The target is the toxin RelE2 from Burkholderiaceae.

Target sequence: MTVTVEWTATALLNLADILDYVREQSPQGADTLAVEIQAKTGRIAADPKLFRVGRVRGTREAVVTENYLLVYRIVGDVAQILNVLHTRRQWPAHKGRR

Starting antibody Fv, numbered sequentially along each chain: VH: QVQLVQSGAEVKKPGASVKVSCKASGYRFRLHFMHWVRQAPGQGLEWMGRIQPLMGFTKYAPRLQDRVTMTRDTSTSTVYMELSSLRSEDTAVYYCARGDLDDGIGKHSMAYWGQGTTVTVSS VL: DVVMTQSPLSLPVTLGQPASISCKSSQSLVNSDGNTSLNWFQQRPGQSPRRLIYKVSNRASGVPDRFSGSGSGTDFTLKISRVEAEDVGVYYCMQGTGTSPTFGQGTRLEIK

The two are predicted to dock like this:
Amino acid sequence: MTVTVEWTATALLNLADILDYVREQSPQGADTLAVEIQAKTGRIAADPKLFRVGRVRGTREAVVTENYLLVYRIVGDVAQILNVLHTRRQWPAHKGRR
Amino acid sequence: QVQLVQSGAEVKKPGASVKVSCKASGYRFRLHFMHWVRQAPGQGLEWMGRIQPLMGFTKYAPRLQDRVTMTRDTSTSTVYMELSSLRSEDTAVYYCARGDLDDGIGKHSMAYWGQGTTVTVSS
Amino acid sequence: DVVMTQSPLSLPVTLGQPASISCKSSQSLVNSDGNTSLNWFQQRPGQSPRRLIYKVSNRASGVPDRFSGSGSGTDFTLKISRVEAEDVGVYYCMQGTGTSPTFGQGTRLEIK
């Protein structure tokens, strides 16, 4: 069963920061990461329960690269992207998004 | 101030394609959805689809999804809507409209509108 | 898709009198996070649509306080307390709660 993928404002802001950081190191790396995130969200839309149960109750985590993952939850027919994280970053954070 | 400035009027023959542009200013372009809505002469508003400019994610109205393509150029803060295989019933004014930043689960908004682009499809 | 039904479709009003436009959705517009994404737009003759009301009852910036929105669930109302000549145009409700936004058919407000 397919679902719609939606992004929270927090997730979009974090994604923008991540892409800007990666682009400063490598424009091609940023383009590659953007493509891989888009592909992963397509996989989530097609099979929202495919990826592992997340660290936070009610969430799931989809690894995009060795360095980045998506945190999402399923609410009805929607997979809501809650955050984009570095794979070694503490989650959940004390201050919410960051 | 938020401004959405669209490309000029187009006259097309059936079977052709049209590409309408919408140049945005006055806000952080990458963070807001852009919608396209059309209005045939004397008729109501029809949602065509939307694009998220940061990643280029699109969602299209089911009746148009096989003919519409939405793209963006973040370097010029411009979105594009291309409609192919034009028919006379595609004659309409085409609007871009910016959504709010928080277009989360089940939310769509259209806070600011472009001036509209008239597309006429005639043989 | 969520069907939005407006009434009346044509609304002749005497200048200075109140006007009321109804919008009914085929299903509840309350989403899982409690928000209700019901919007009202005004389109003056020859112009682009302009947002009047968002989230049922919030006036957009620059919209006069003679415009107000109300309602819940599936039934919504736009009111104009005293119609002015500049209010001539077509008014649309739009739901933003579903997977795709949909508009009502429009209500044409005219001065008689």

Every structure and binding effect described here was predicted by computation rather than measured.

We begin with VH D102→L, in CDR-H3. Predicted binding was diminished by it, and the starting design remained the baseline. The aspartate had only grazed target A9, yet with leucine the antibody could not be placed reliably. So faint a contact hardly explains the loss, but the aspartate may have helped shape the loop.

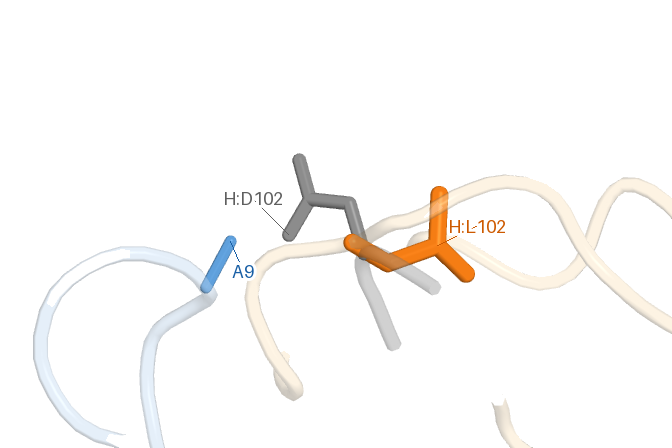
VH D102→L beside target A9, with the old side chain gray, the new one orange and the target residue blue. In every panel, a dashed line is a polar contact in that particular model; only those that persist from model to model count as bonds in the text.

The VH K107→Y + VL G98→S design was expected to bind more strongly, and it became the baseline. Neither position, in CDR-H3 and CDR-L3 respectively, touched the target steadily before or after. Elsewhere, VH D103 gained hydrogen bonds to the backbone and side chain of target T10, and VH H108 gained one to target E6. The pair perhaps settled CDR-H3 into a better position, though we cannot credit either substitution alone.

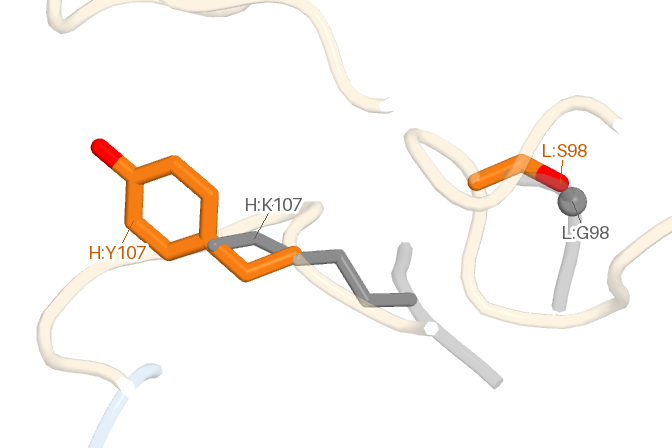
VH K107→Y + VL G98→S, with no target residue near enough to draw.

With VH L54→V + VH G104→N, the modelled binder held the target far less firmly, and both were dropped. VH L54, in CDR-H2, had rested on the target's helical L15, A16 and L19, while VH G104 had brushed target T8 and Q80. The variant had no dependable pose. Valine may have been too short to reach, or asparagine may have disturbed a turn that needed glycine.

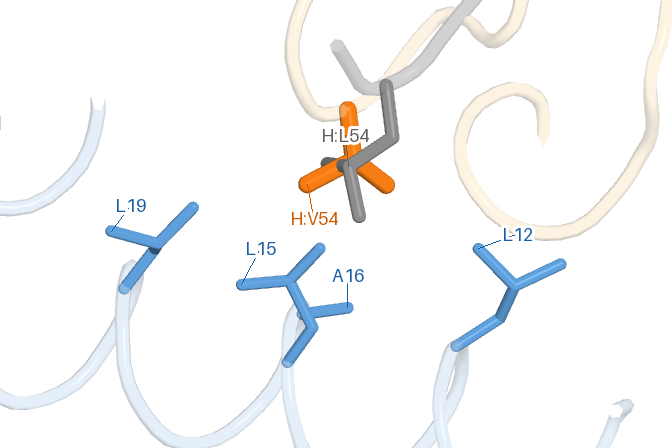
VH L54→V with target L12, L15, A16 and L19.

Next came VL T99→P, in CDR-L3. Predicted binding was essentially unaffected, so threonine stayed. Proline kept the contacts with target T4 and E6 and added V78, but VH I105 lost touch with target V75. One small hydrophobic contact may simply have replaced another.

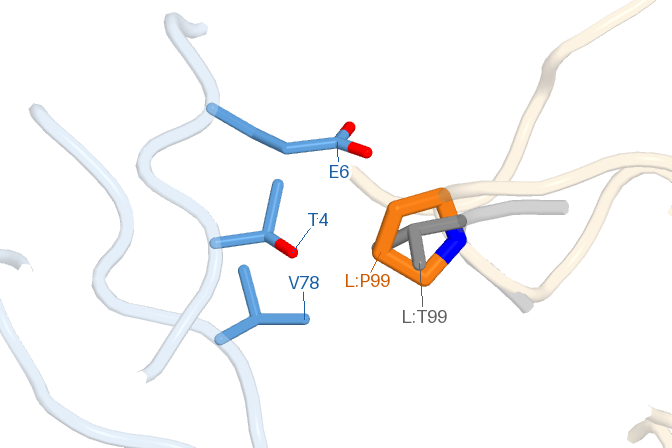
VL T99→P with target T4, E6 and V78.

The VH L54→Y + VH I105→Y design was predicted to bind far more weakly than the baseline and was set aside. The leucine had lain against target L15, A16 and L19, and the isoleucine, in CDR-H3, against the target's strand residues V75, V78 and Q80. No trustworthy pose emerged with the tyrosines. Either bulky ring might have crowded its site.

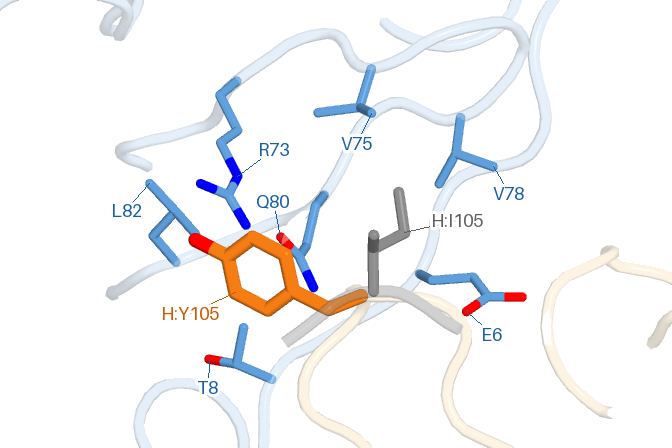
VH I105→Y, laid onto the earlier design's pose, with target E6, T8, R73, V75, V78, Q80 and L82.

With VH L101→I + VH I105→T, the computed hold was much looser, and the baseline stood. These CDR-H3 residues had met target A9 and target V75, V78 and Q80, respectively, but the variant's placement was uncertain. Isoleucine branches closer to the backbone than leucine and may have strained the loop, while threonine offered less hydrophobic surface. Their effects could not be separated.

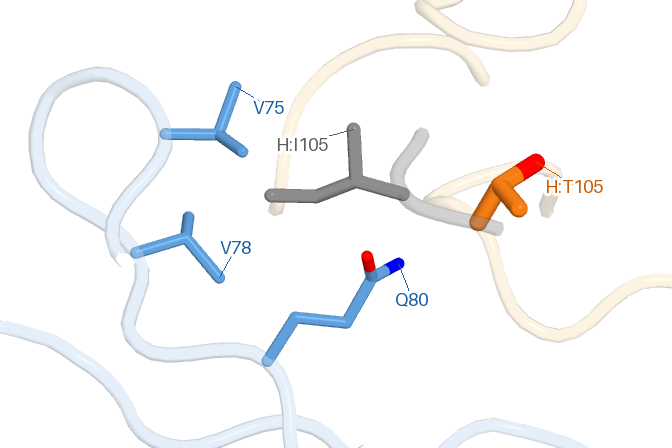
VH I105→T with target V75, V78 and Q80.

Now consider VH F33→N, in CDR-H1. Predicted binding was enhanced, and this design became the baseline. Neither phenylalanine nor asparagine made a lasting contact with the target, so the contacts do not explain the gain. Possibly the smaller, polar residue gave neighboring loops room to settle.

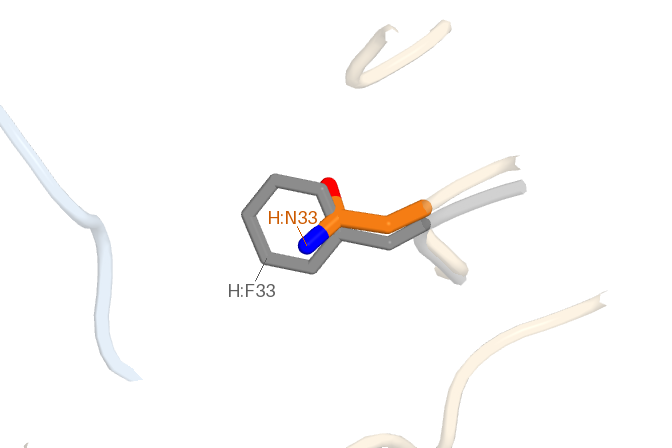
VH F33→N, with no target residue close enough to show.

The VH L54→F + VH H108→Y design was expected to bind far more weakly and was not kept. Phenylalanine added target L12 to the leucine's contacts, and tyrosine, in CDR-H3, preserved the hydrogen bond to target E6 while also leaning on it. VH I105 gained target V78, and VH M55 traded target A34 for W7. However, VH L31 left target L13, and VH K59 lost its hydrogen bond to target T4. The added bulk seemed to buy local contacts by shifting the wider interface.

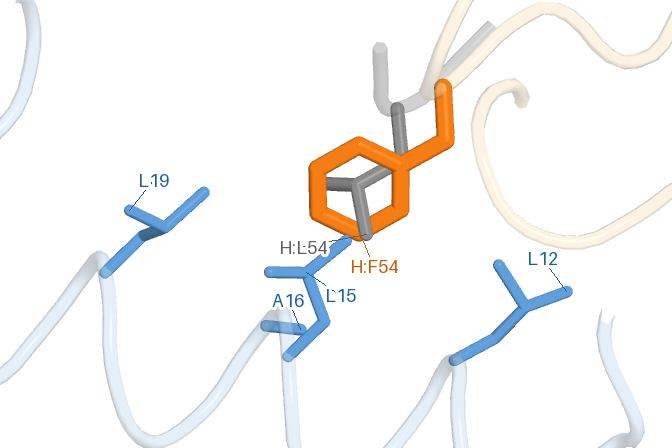
VH L54→F with target L12, L15, A16 and L19.

With VH Q52→V + VH I105→M, the binder was predicted to hold on far less firmly, leaving the baseline in place. Valine, in CDR-H2, still met target L12, and methionine still met target Q80. What disappeared was the hydrogen bond from VH H108 to target E6. That suggested an indirect disturbance, although one bond may not account for so large a drop.

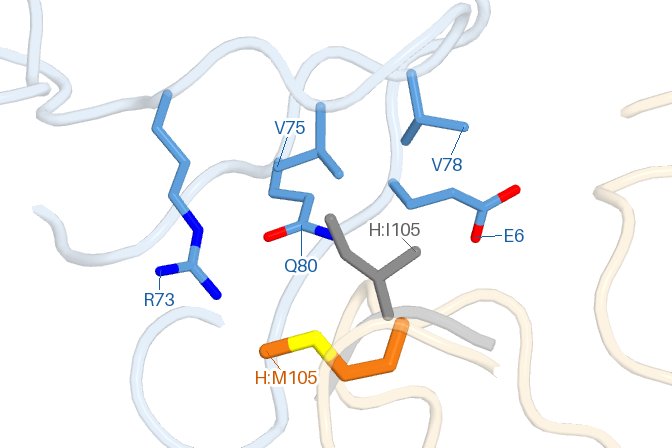
VH I105→M with target E6, R73, V75, V78 and Q80.

We turn to VH L54→M + VH I105→L. Computed binding was about the same, and neither was carried forward. Methionine kept target L15 and A16 and exchanged L19 for L12. At VH 105, contact moved from target Q80 to T8, while VL D33 picked up target V75. A flexible, nonpolar methionine could apparently follow the helix much as leucine did.

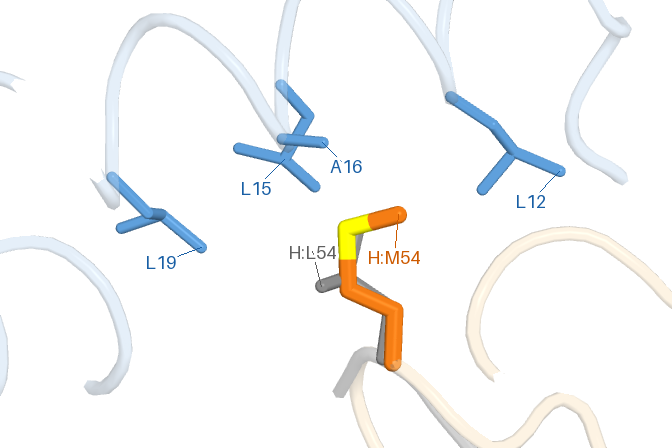
VH L54→M with target L12, L15, A16 and L19.

The design with VH H108→Y alone was predicted to bind on par with the baseline, so histidine stayed. Both side chains can donate a hydrogen bond, and both bonded to target E6; the tyrosine's extra packing there brought no evident benefit. VH L54 also gained target L12. The earlier large loss therefore probably came from VH L54→F, alone or in combination with this tyrosine.

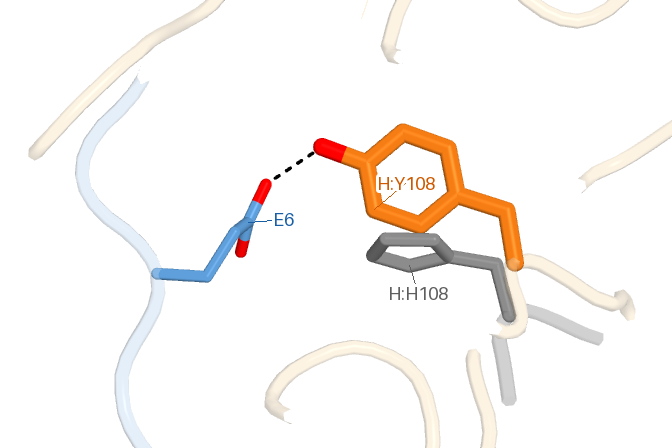
VH H108→Y beside target E6.

With VH I105→G, the modelled binder held the target about as firmly, and the baseline was unchanged. By this stage isoleucine rested only on target Q80, which glycine scarcely reached. The side chain thus appeared dispensable in this baseline, a caution against blaming the earlier paired losses on missing isoleucine contacts.

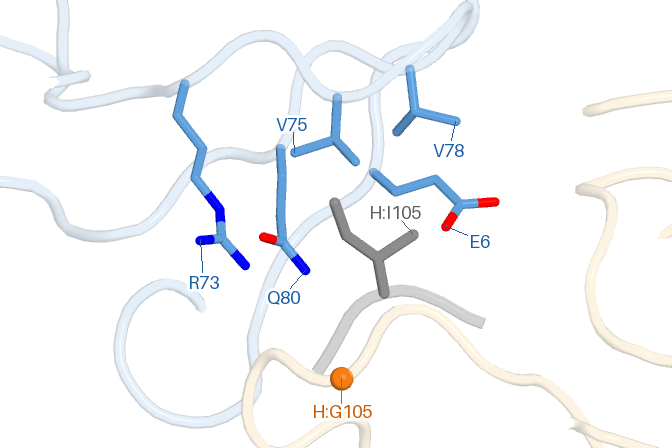
VH I105→G with target E6, R73, V75, V78 and Q80.

Then came VH L31→Q + VH D102→L. Predicted binding was greatly diminished, and the pair was discarded. In CDR-H1, glutamine kept target L13 but lost L12, plausibly because a polar amide suited those leucines poorly. At VH 102, a backbone-to-backbone hydrogen bond with target A9 faded to a glancing touch, again suggesting that aspartate supported the loop's shape.

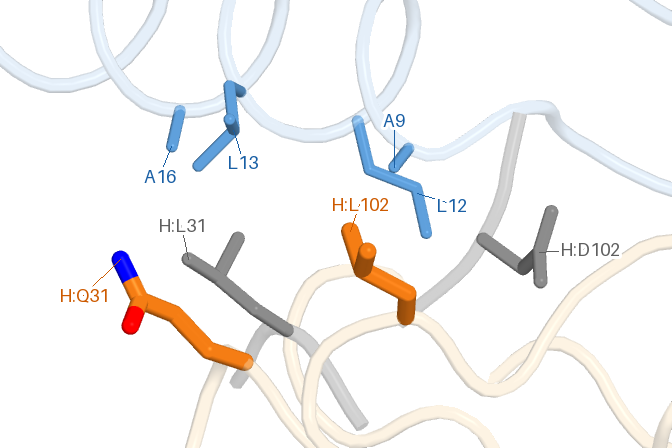
VH L31→Q + VH D102→L with target A9, L12, L13 and A16.

The VH D102→F + VH I105→R design was expected to bind more weakly than the baseline and was not adopted. Phenylalanine also gave up the backbone bond to target A9, only skimming that residue. Arginine replaced the packing on target Q80 with a positive charge near target R73, where repulsion was likely. Either change could have contributed.

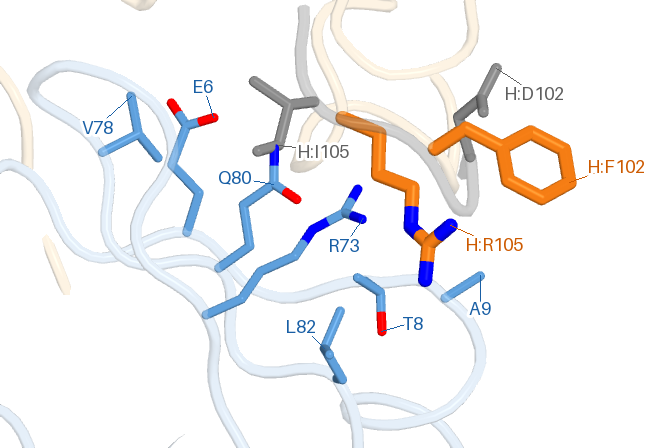
VH D102→F + VH I105→R with target E6, T8, A9, R73, V78, Q80 and L82.

With VH L31→F, the predicted hold was about as firm, and leucine was retained. The ring kept target L12 and L13 and reached A16, while VH L54 gained target L12. Leucine apparently supplied enough hydrophobic surface already.

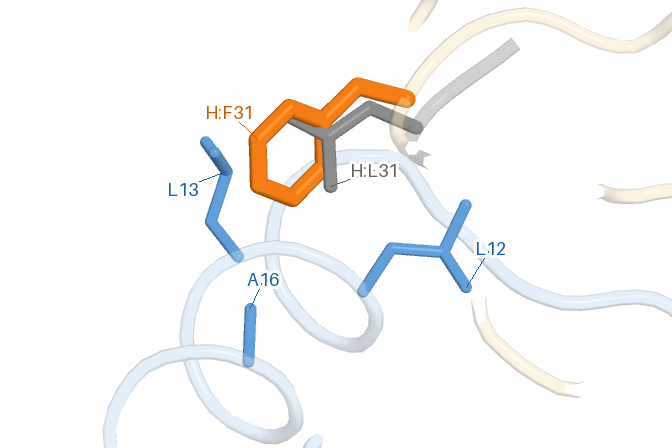
VH L31→F with target L12, L13 and A16.

The best design overall carried VH F33→N + VH K107→Y + VL G98→S. It was predicted to bind far better than the start, with a confidently modelled interface.

Its sequence was: VH: QVQLVQSGAEVKKPGASVKVSCKASGYRFRLHNMHWVRQAPGQGLEWMGRIQPLMGFTKYAPRLQDRVTMTRDTSTSTVYMELSSLRSEDTAVYYCARGDLDDGIGYHSMAYWGQGTTVTVSS VL: DVVMTQSPLSLPVTLGQPASISCKSSQSLVNSDGNTSLNWFQQRPGQSPRRLIYKVSNRASGVPDRFSGSGSGTDFTLKISRVEAEDVGVYYCMQGTSTSPTFGQGTRLEIK

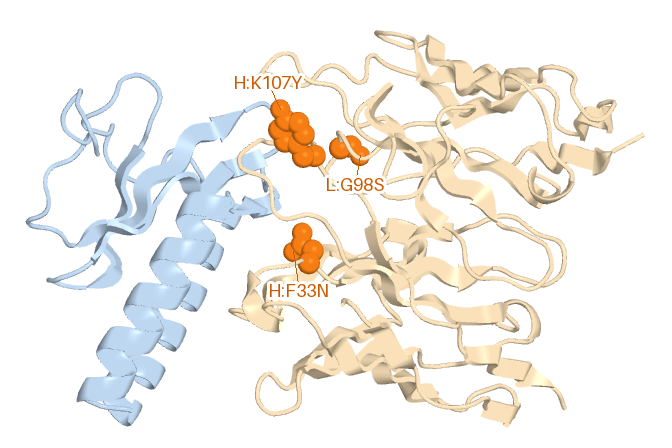
The whole final complex, with the target pale blue, the binder pale orange and the side chains that differ from the start as orange spheres.

So what did this target want? Along its helical stretch from L12 to L19, the predictions favored hydrophobic partners: leucine or phenylalanine at VH 31, and leucine or methionine at VH 54, alongside VH Q52. VH M55 and F57, never varied, together covered target W7, L15, A34, I37, Q38 and T41.

Around that core, the favored design made salt bridges from VH R30 to target D20 and from VL D33 to target R73. VH K59 bonded to target T4, VH L101, D102 and D103 held target A9 and T10, and a hydrogen-bond donor at VH 108 served target E6. Away from direct contact, the predictions preferred VH N33, and VH Y107 together with VL S98.

They argued against hydrophobic replacements for VH D102. On the evidence of paired substitutions only, they also cautioned against valine or an aromatic ring at VH 54, glutamine at VH 31, valine at VH 52, isoleucine at VH 101, and a positive charge beside target R73.